# A helical minibinder at the surface of CheW

The target, chemotaxis protein CheW: MSTQYVTFRIGEALYGVEVMRISETLGHHARTPVPLAPVGIAGLVNLRGQVVMTVDLRPRLGLEALAADAESMMVVVEVADDSISLLVDEVGEVLTLDEEQFESPPETLGAQSRELITGAFKLDQGLLLTLDVDAALAA

The starting minibinder: GFSELIRAAARALERRSDFDLDDIVNAIASIVPYIERVNGDAGNKMTREEARELARREIEEWKREQQ

The predicted pose of the binder on its target:
């Protein structure tokens, strides 16, 4: 059985999310801060009349948070009937991967990052980490 | 908490023509489980729909307090 993944980079790592969870990928949009929002809530964007919250997962992945005015690409995911925009460094190719080659998350991941990762695929040029959007955004 | 976040957002963004207050409420409600996890309130599990209802009431109350 093969599954399609939208791929994207955050920091030095490549992540994937099943294409069925993605509504679109976008270039940079300016974000409007929300006062008192906790770390990782990067502000609001208006996407063709739809207001969507943006989330920066870098702190949960052990990385420094994205600067408020930094340019970033967006991957819009669907979680429990809501659209939420993930801030990513780059959007990669859509890959078709054989689920028989799906592996457990690497043992080198920290405990907190492991909460967000369902597994991995070995690619020719590195590891693809499959992101658990429900764990990341829905708990 | 969540009530403070909603009221702060309403105060900051109420006059922005690019953001309807209903849209702001819906966007903030969409990440309530994330907010609860980050703030350590994991035992207080409000659904997204409960969050929308609470946020709507907070906005209505806030509007009455302004006028």

The site on CheW is largely nonpolar. Its strands present Leu44, Val51, Met53, Val55 and Ile84, beside a proline-rich loop running from Thr32 to Pro38. Asn46, Arg60, Asp82 and the C-terminal Ala138 and Ala139 line the edges. The 67-residue binder lays helix 1 against the loop and helix 2 across the strands, while helix 3 reaches the target's Asp82.

Every structure and binding effect here is a computational prediction, with no experimental measurement behind it. Each trial mutates the current lead, initially the starting design, and is judged against it.

## The Val51 face and the C-terminal rim

Trial 1, R16E+D23T+T47S, is predicted to be helpful and becomes the current lead. Binder Glu16 rests against target Thr32, which arginine only grazed. Thr23 keeps the aspartate's contact with target Val51, plausibly suiting that nonpolar neighbor better without a charge. Position 47 stays clear of CheW. The pose also shifts: binder Leu13 gains target Leu44 and Val51, while Asp18 loses its backbone hydrogen bond to target Asn46. No single mutation can claim the benefit.

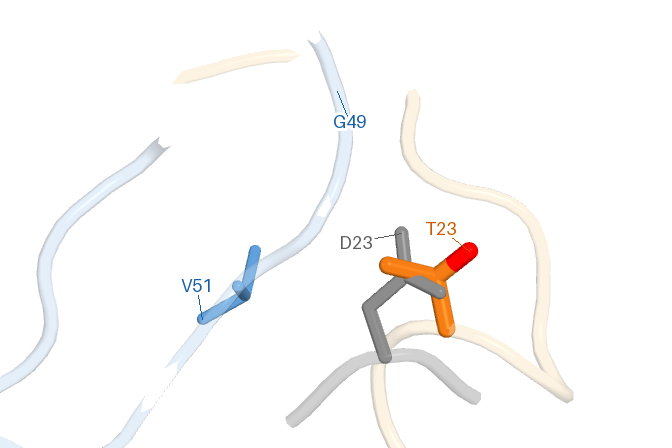
D23T near target Gly49 and Val51, with the old side chain gray, the new one orange and target residues blue. These views use one predicted model apiece and draw its polar contacts as dashes; the description keeps to bonds found in a majority of the models.

In trial 2, L5A+I35W+R37H is predicted to be very harmful. Binder Ala5 loses target Ala37, and Trp35, despite its bulk, keeps Pro38 but loses Ile41. Binder Arg37 has been hydrogen-bonding to the backbone of target Ala135 and Ala138, whereas the shorter histidine merely touches Ala139. Any of these losses could contribute.

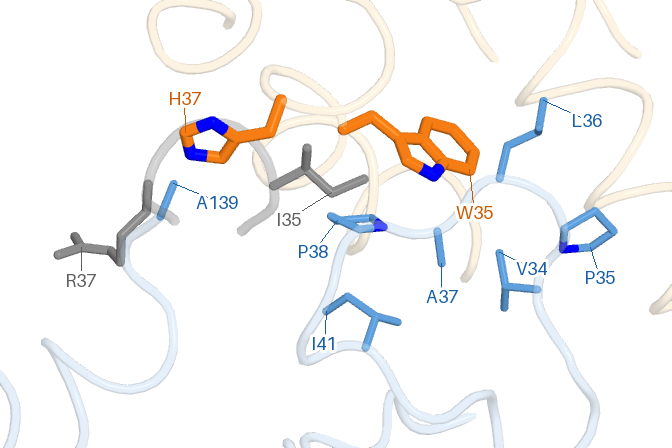
I35W and R37H with target Val34 through Pro38, Ile41 and Ala139.

Trial 3 brings F19Y+N39F, predicted to be helpful, and both mutations are carried forward. Binder Tyr19 keeps the ring's contacts with target Asn46 and Val51 and adds a hydrogen bond to Asn46. Phe39 meets target Pro38, where asparagine had no lasting contact. Aromatic rings sit well against proline, so either change may contribute.

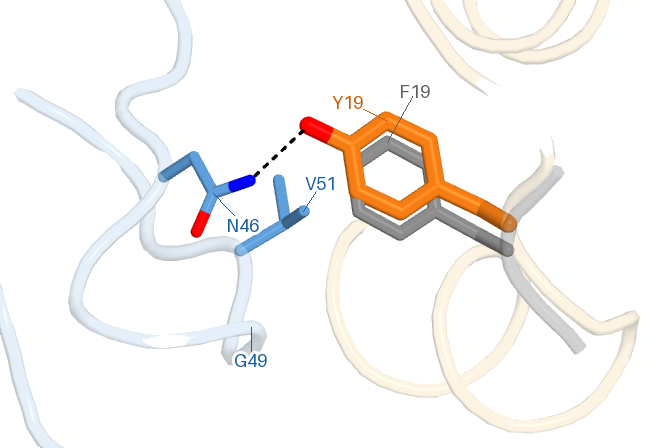
F19Y beside target Asn46, Gly49 and Val51.

For trial 4, E16L+R37Y, the prediction is severe harm, and no reliable bound arrangement emerges. In the current lead, binder Glu16 hydrogen-bonds to target Thr32, which leucine cannot do. Tyrosine is also unlikely to reproduce Arg37's bonds to the target backbone.

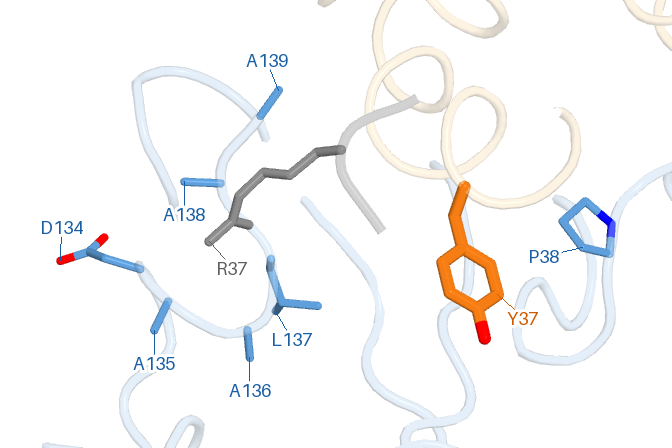
R37Y, with the variant laid onto the earlier design's pose, near target Pro38 and Asp134 through Ala139.

## The binder's loop and the target's Asp82

Trial 5, Y19G+R48H, is predicted to be strongly harmful. Binder Gly19 has no side chain to offer target Asn46 or Val51. His48 still touches target Asp82, but a hydrogen bond replaces arginine's salt bridge. Binder Leu13 and Glu16 also lose their packing against target Thr32.

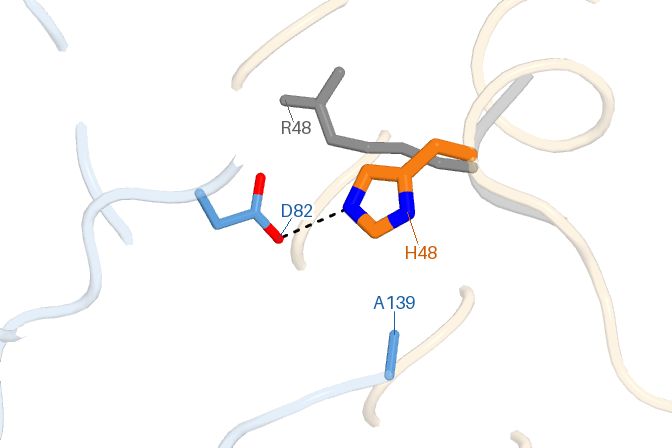
R48H with target Asp82 and Ala139.

Y19T+R48H, in trial 6, is likewise predicted to do great harm. Binder Thr19 has a hydroxyl but makes no stable target contact, suggesting that it lacks the ring's reach. Because His48 again gives up the salt bridge to target Asp82, these two trials cannot separate the positions.

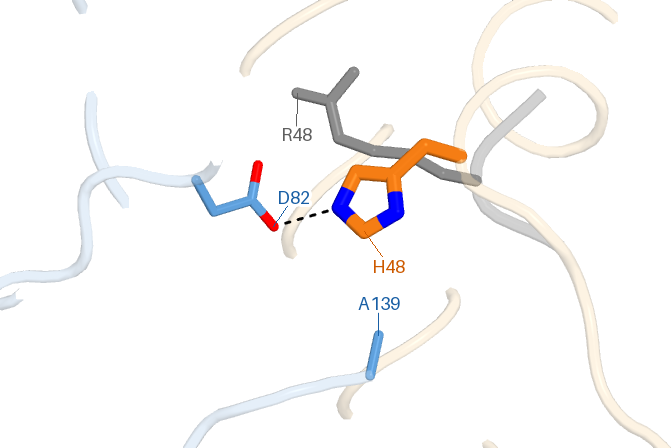
R48H in this variant, beside target Asp82 and Ala139.

Trial 7 combines Y19K+R37E and is predicted to be very harmful, leaving the binder's placement uncertain. Binder Lys19 substitutes a flexible, charged chain for the ring against target Val51. Glu37 cannot donate hydrogen bonds to backbone carbonyls, and its charge probably suits the negative end of the target's last helix poorly.

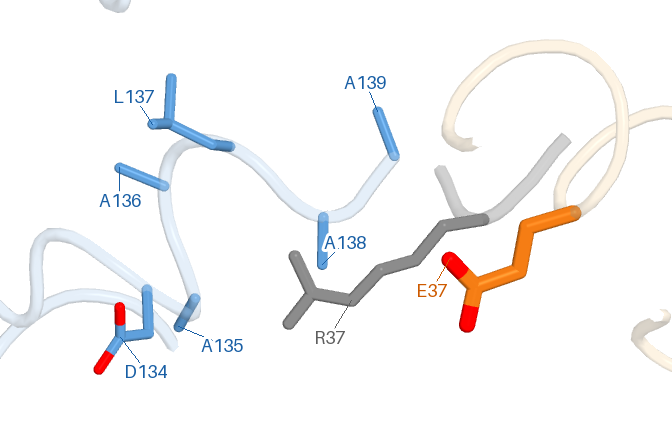
R37E near target Asp134 through Ala139.

## Along the proline-rich loop

Harm is predicted for trial 8, E16Q+V25I+F39E+I59V. Binder Gln16 retains the hydrogen bond to target Thr32 but not the packing. Glu39 still touches target Pro38, though a carboxylate is presumably a poorer partner than a ring. Binder positions 25 and 59 lie off the interface, so contacts say little about their part.

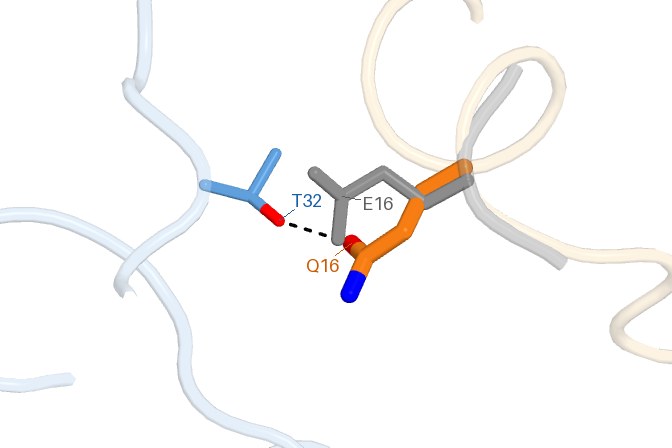
E16Q beside target Thr32.

Trial 9, L5Y+A12G+I35V+V38L, is predicted to be highly harmful. Binder Tyr5 gains a hydrogen bond to the backbone of target Pro35 but gives up Val34 and Ala37. Val35 loses target Ile41, and Leu38 trades target Arg60 for Pro38. Gly12 remains marginal to the interface and may destabilize helix 1. The new polar bond apparently cannot offset these changes.

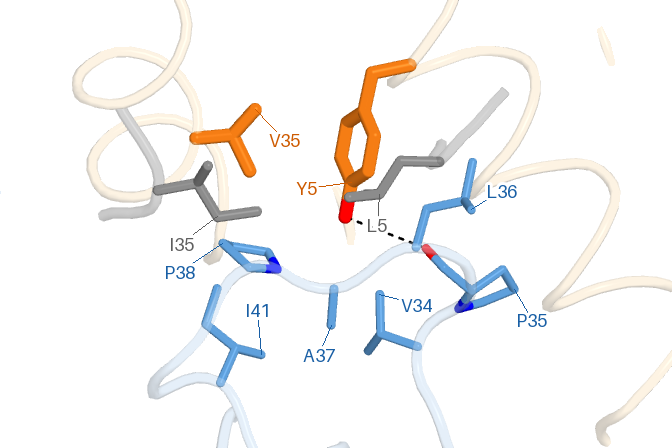
L5Y and I35V with target Val34 through Pro38 and Ile41.

With L5A+Y34I, trial 10 is predicted to be severely harmful, and the complex cannot be modelled with confidence. In the current lead, binder Leu5 covers target Val34, Leu36 and Ala37. Binder Tyr34 lies among target Ile41, Met53, Val55 and Leu137 and hydrogen-bonds to Arg60. Shrinking both side chains probably leaves two nonpolar patches underfilled.

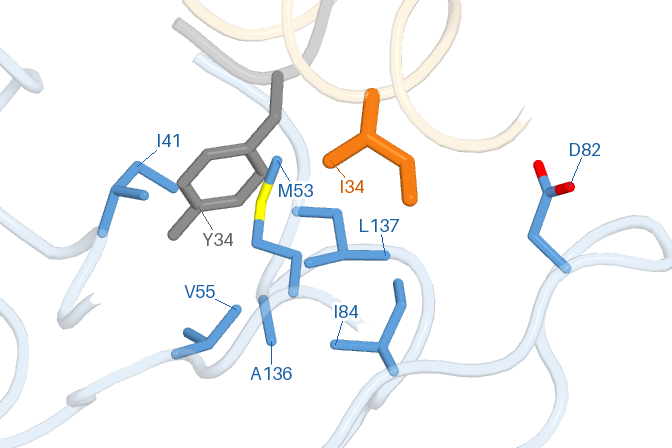
Y34I amid target Ile41, Met53, Val55, Asp82, Ile84, Ala136 and Leu137.

Trial 11, A12I+E16Q+Y19R, is also predicted to be very harmful and yields no dependable pose. Binder Ala12 skims target Thr32, Pro33 and Pro35, where a branched isoleucine might crowd the loop. Gln16 removes a charge near target Thr32, and Arg19 replaces the ring at Asn46 and Val51. These explanations remain conjecture.

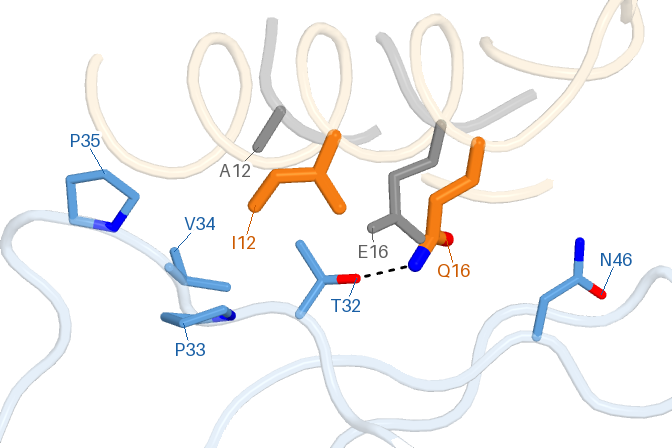
A12I and E16Q near target Thr32 through Pro35 and Asn46.

## The Met53 and Leu44 surfaces

Trial 12, S30Q+I31V+P33H+R48K, is predicted to be helpful and supplies the new current lead. Binder Ser30 only brushed target Met53 and Asp82. The longer glutamine lies against both and hydrogen-bonds to the backbone of Met53 and Ser83. Val31 keeps target Val34 and Met53 but loses Leu44. His33 grazes target Ala138 in place of proline's contact with Ala139, and Lys48 preserves the salt bridge to Asp82. Glutamine makes the clearest new contacts, although removing a proline could also steady helix 2.

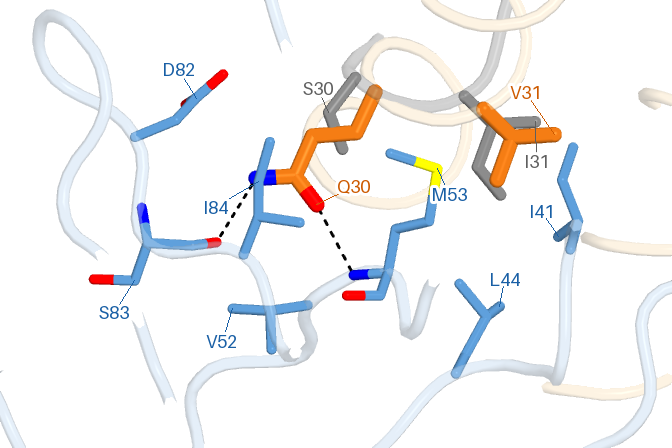
I31V and S30Q with target Ile41, Leu44, Val52, Met53 and Asp82 through Ile84.

In trial 13, a large harmful effect is predicted for A27R+Y34I. Binder Arg27 keeps alanine's contact with target Val51 but brings bulk and charge to a nonpolar spot, and binder Thr23 loses its hold there. Ile34 touches target Met53 and Ile84, abandoning Ile41, Val55, Leu137 and the bond to Arg60. As in trial 10, isoleucine appears a poor substitute for the ring.

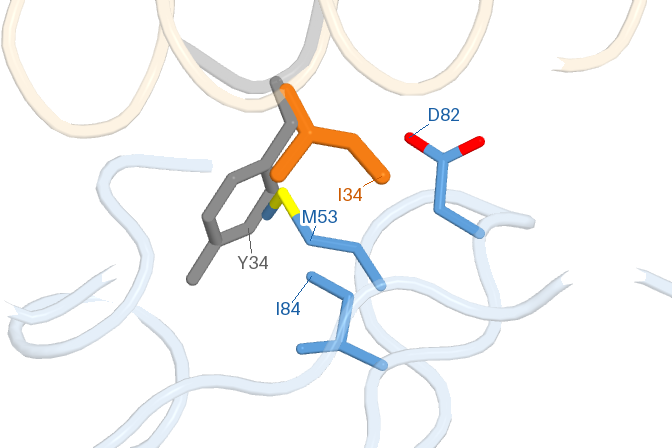
Y34I, with the old binder laid onto the new pose, near target Met53, Asp82 and Ile84.

A9G+L13F+H33T, trial 14, is predicted to be very harmful. Binder Phe13 keeps target Thr32 and Leu44 and adds Val51. Gly9 skims target Val34 and Pro35 as alanine did, while Thr33 loses a faint contact with Ala138, and binder Lys48 packs less against Asp82. The contacts hardly explain so large a drop; glycine may weaken helix 1.

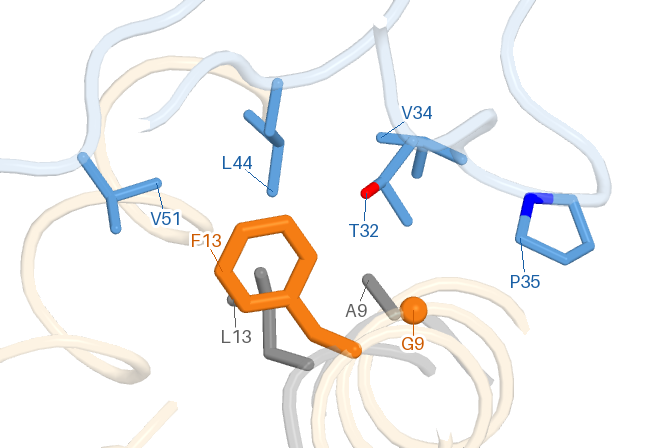
L13F and A9G with target Thr32, Val34, Pro35, Leu44 and Val51.

Trial 15 pairs A12N+L13G, and the predicted harm is again large. Binder Asn12 gains a hydrogen bond to the backbone of target Pro33 and contact with Pro35. Gly13, however, forfeits leucine's contacts with target Thr32 and Leu44. Lost burial and a more flexible helix plausibly outweigh the gain.

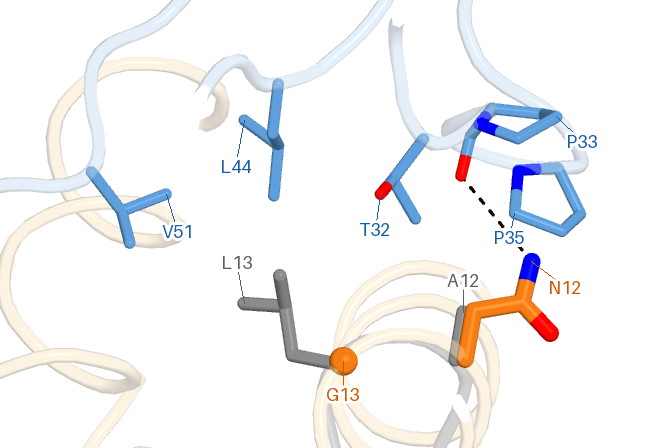
A12N and L13G near target Thr32, Pro33, Pro35, Leu44 and Val51.

## Helix 2 across the strands

Trial 16, D22E+Q30P+K48R, is predicted to be harmless but brings no clear gain, so the current lead stands. Binder position 22 stays away from CheW. Pro30 loses glutamine's hydrogen bonds, while Arg48 keeps the salt bridge to target Asp82 and adds packing and a backbone hydrogen bond at Ala80. The changes may cancel, or Gln30's bonds may matter less than they appear to.

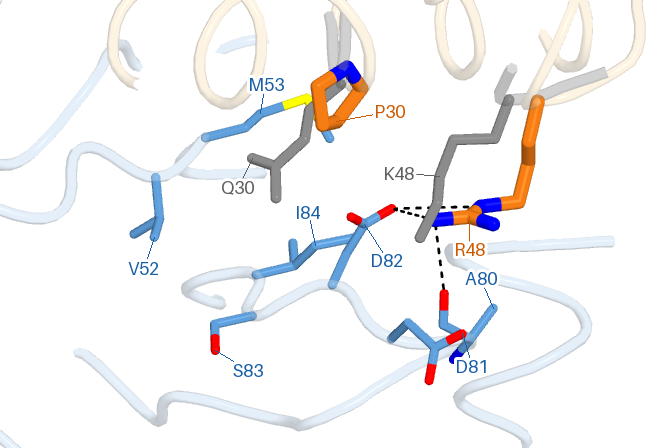
K48R and Q30P with target Val52, Met53 and Ala80 through Ile84.

A27I+V38A is predicted to be harmful in trial 17. Binder Ile27 extends beyond target Val51 to Leu44, Val52 and Met53, but binder Leu13, Tyr19 and Thr23 each lose a contact. The added bulk may displace its neighbors. Meanwhile, Ala38 scarcely reaches target Arg60, on which valine rested.

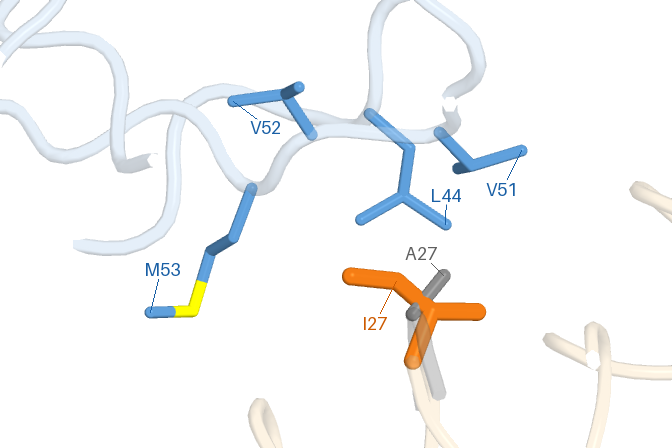
A27I against target Leu44, Val51, Val52 and Met53.

For trial 18, Q30L+V31M+F39W, the prediction is harmful. Binder Leu30 keeps only its contact with target Asp82 and cannot form glutamine's hydrogen bonds. Met31 adds target Ile41, and Trp39 stays on Pro38 without finding another partner. The extra nonpolar bulk seems not to compensate, and binder Leu5, Leu13 and Lys48 each lose some packing.

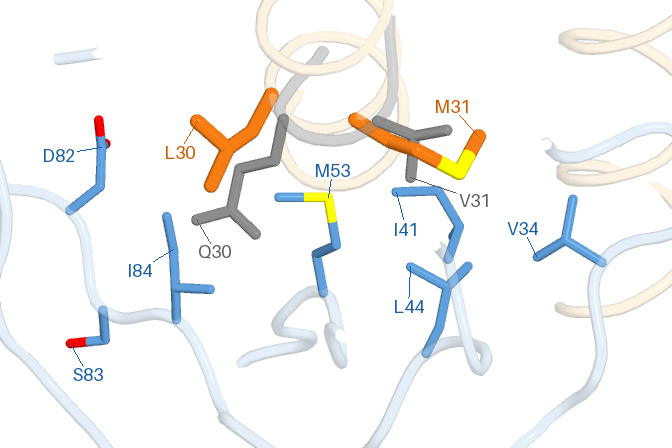
Q30L and V31M with target Val34, Ile41, Leu44, Met53 and Asp82 through Ile84.

Trial 19, Q30F+Y34F, is predicted to be harmful. Binder Phe30 adds target Ile84 but loses the backbone bonds. Phe34 keeps tyrosine's nonpolar partners and adds target Ala138, yet lacks the hydroxyl that bonds to Arg60. The drop is smaller than in either Y34I trial, suggesting that the ring does much of the work, although the accompanying mutations differ.

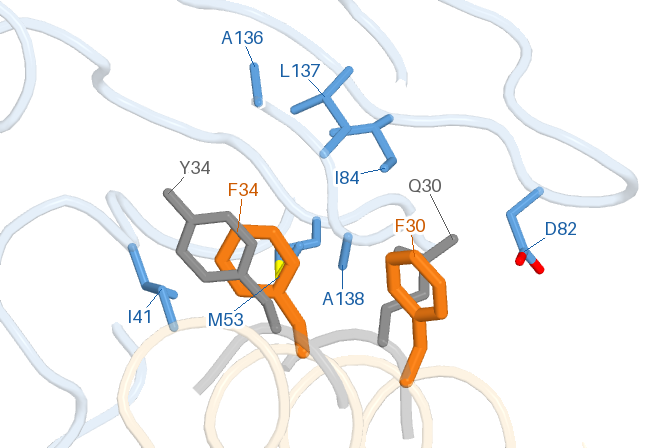
Y34F and Q30F among target Ile41, Met53, Asp82, Ile84 and Ala136 through Ala138.

## The whole interface

The best design comes from trial 12 and carries R16E+F19Y+D23T+S30Q+I31V+P33H+N39F+T47S+R48K. Its interface is modelled with confidence, and it is predicted to be far better than the start.

Its sequence: GFSELIRAAARALERESDYDLDTIVNAIAQVVHYIERVFGDAGNKMSKEEARELARREIEEWKREQQ

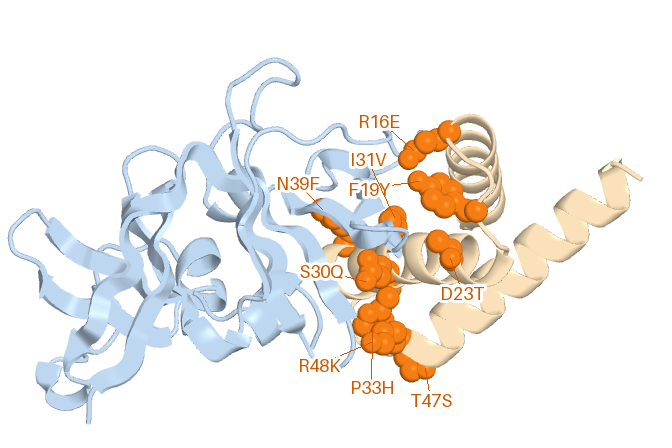
The final complex, with the target pale blue, the binder pale orange and side chains that differ from the start as orange spheres.

Since every trial changes several residues, preferences at individual positions are inferences. The predictions favor two aromatic anchors on the binder: Tyr34 among target Ile41, Met53, Val55 and Leu137, bonding to Arg60, and Tyr19 at Asn46 and Val51. Around them, they favor Leu5, Leu13, Ile35 and Phe39 for covering the target's loop and Leu44, with compact residues at binder positions 23, 27, 31 and 38.

At the polar edges, the predictions favor binder Glu16 toward target Thr32 and lysine or arginine at position 48 toward Asp82. Gln30 suits the exposed target backbone, though proline is tolerated alongside Arg48. Binder Arg37 has no stable contact in the final model, but every variant replacing it fares much worse.

The predictions argue against losing either anchor's ring, putting glycine in helix 1, and adding bulk merely to gain contacts, since new contacts here often come at the expense of existing ones.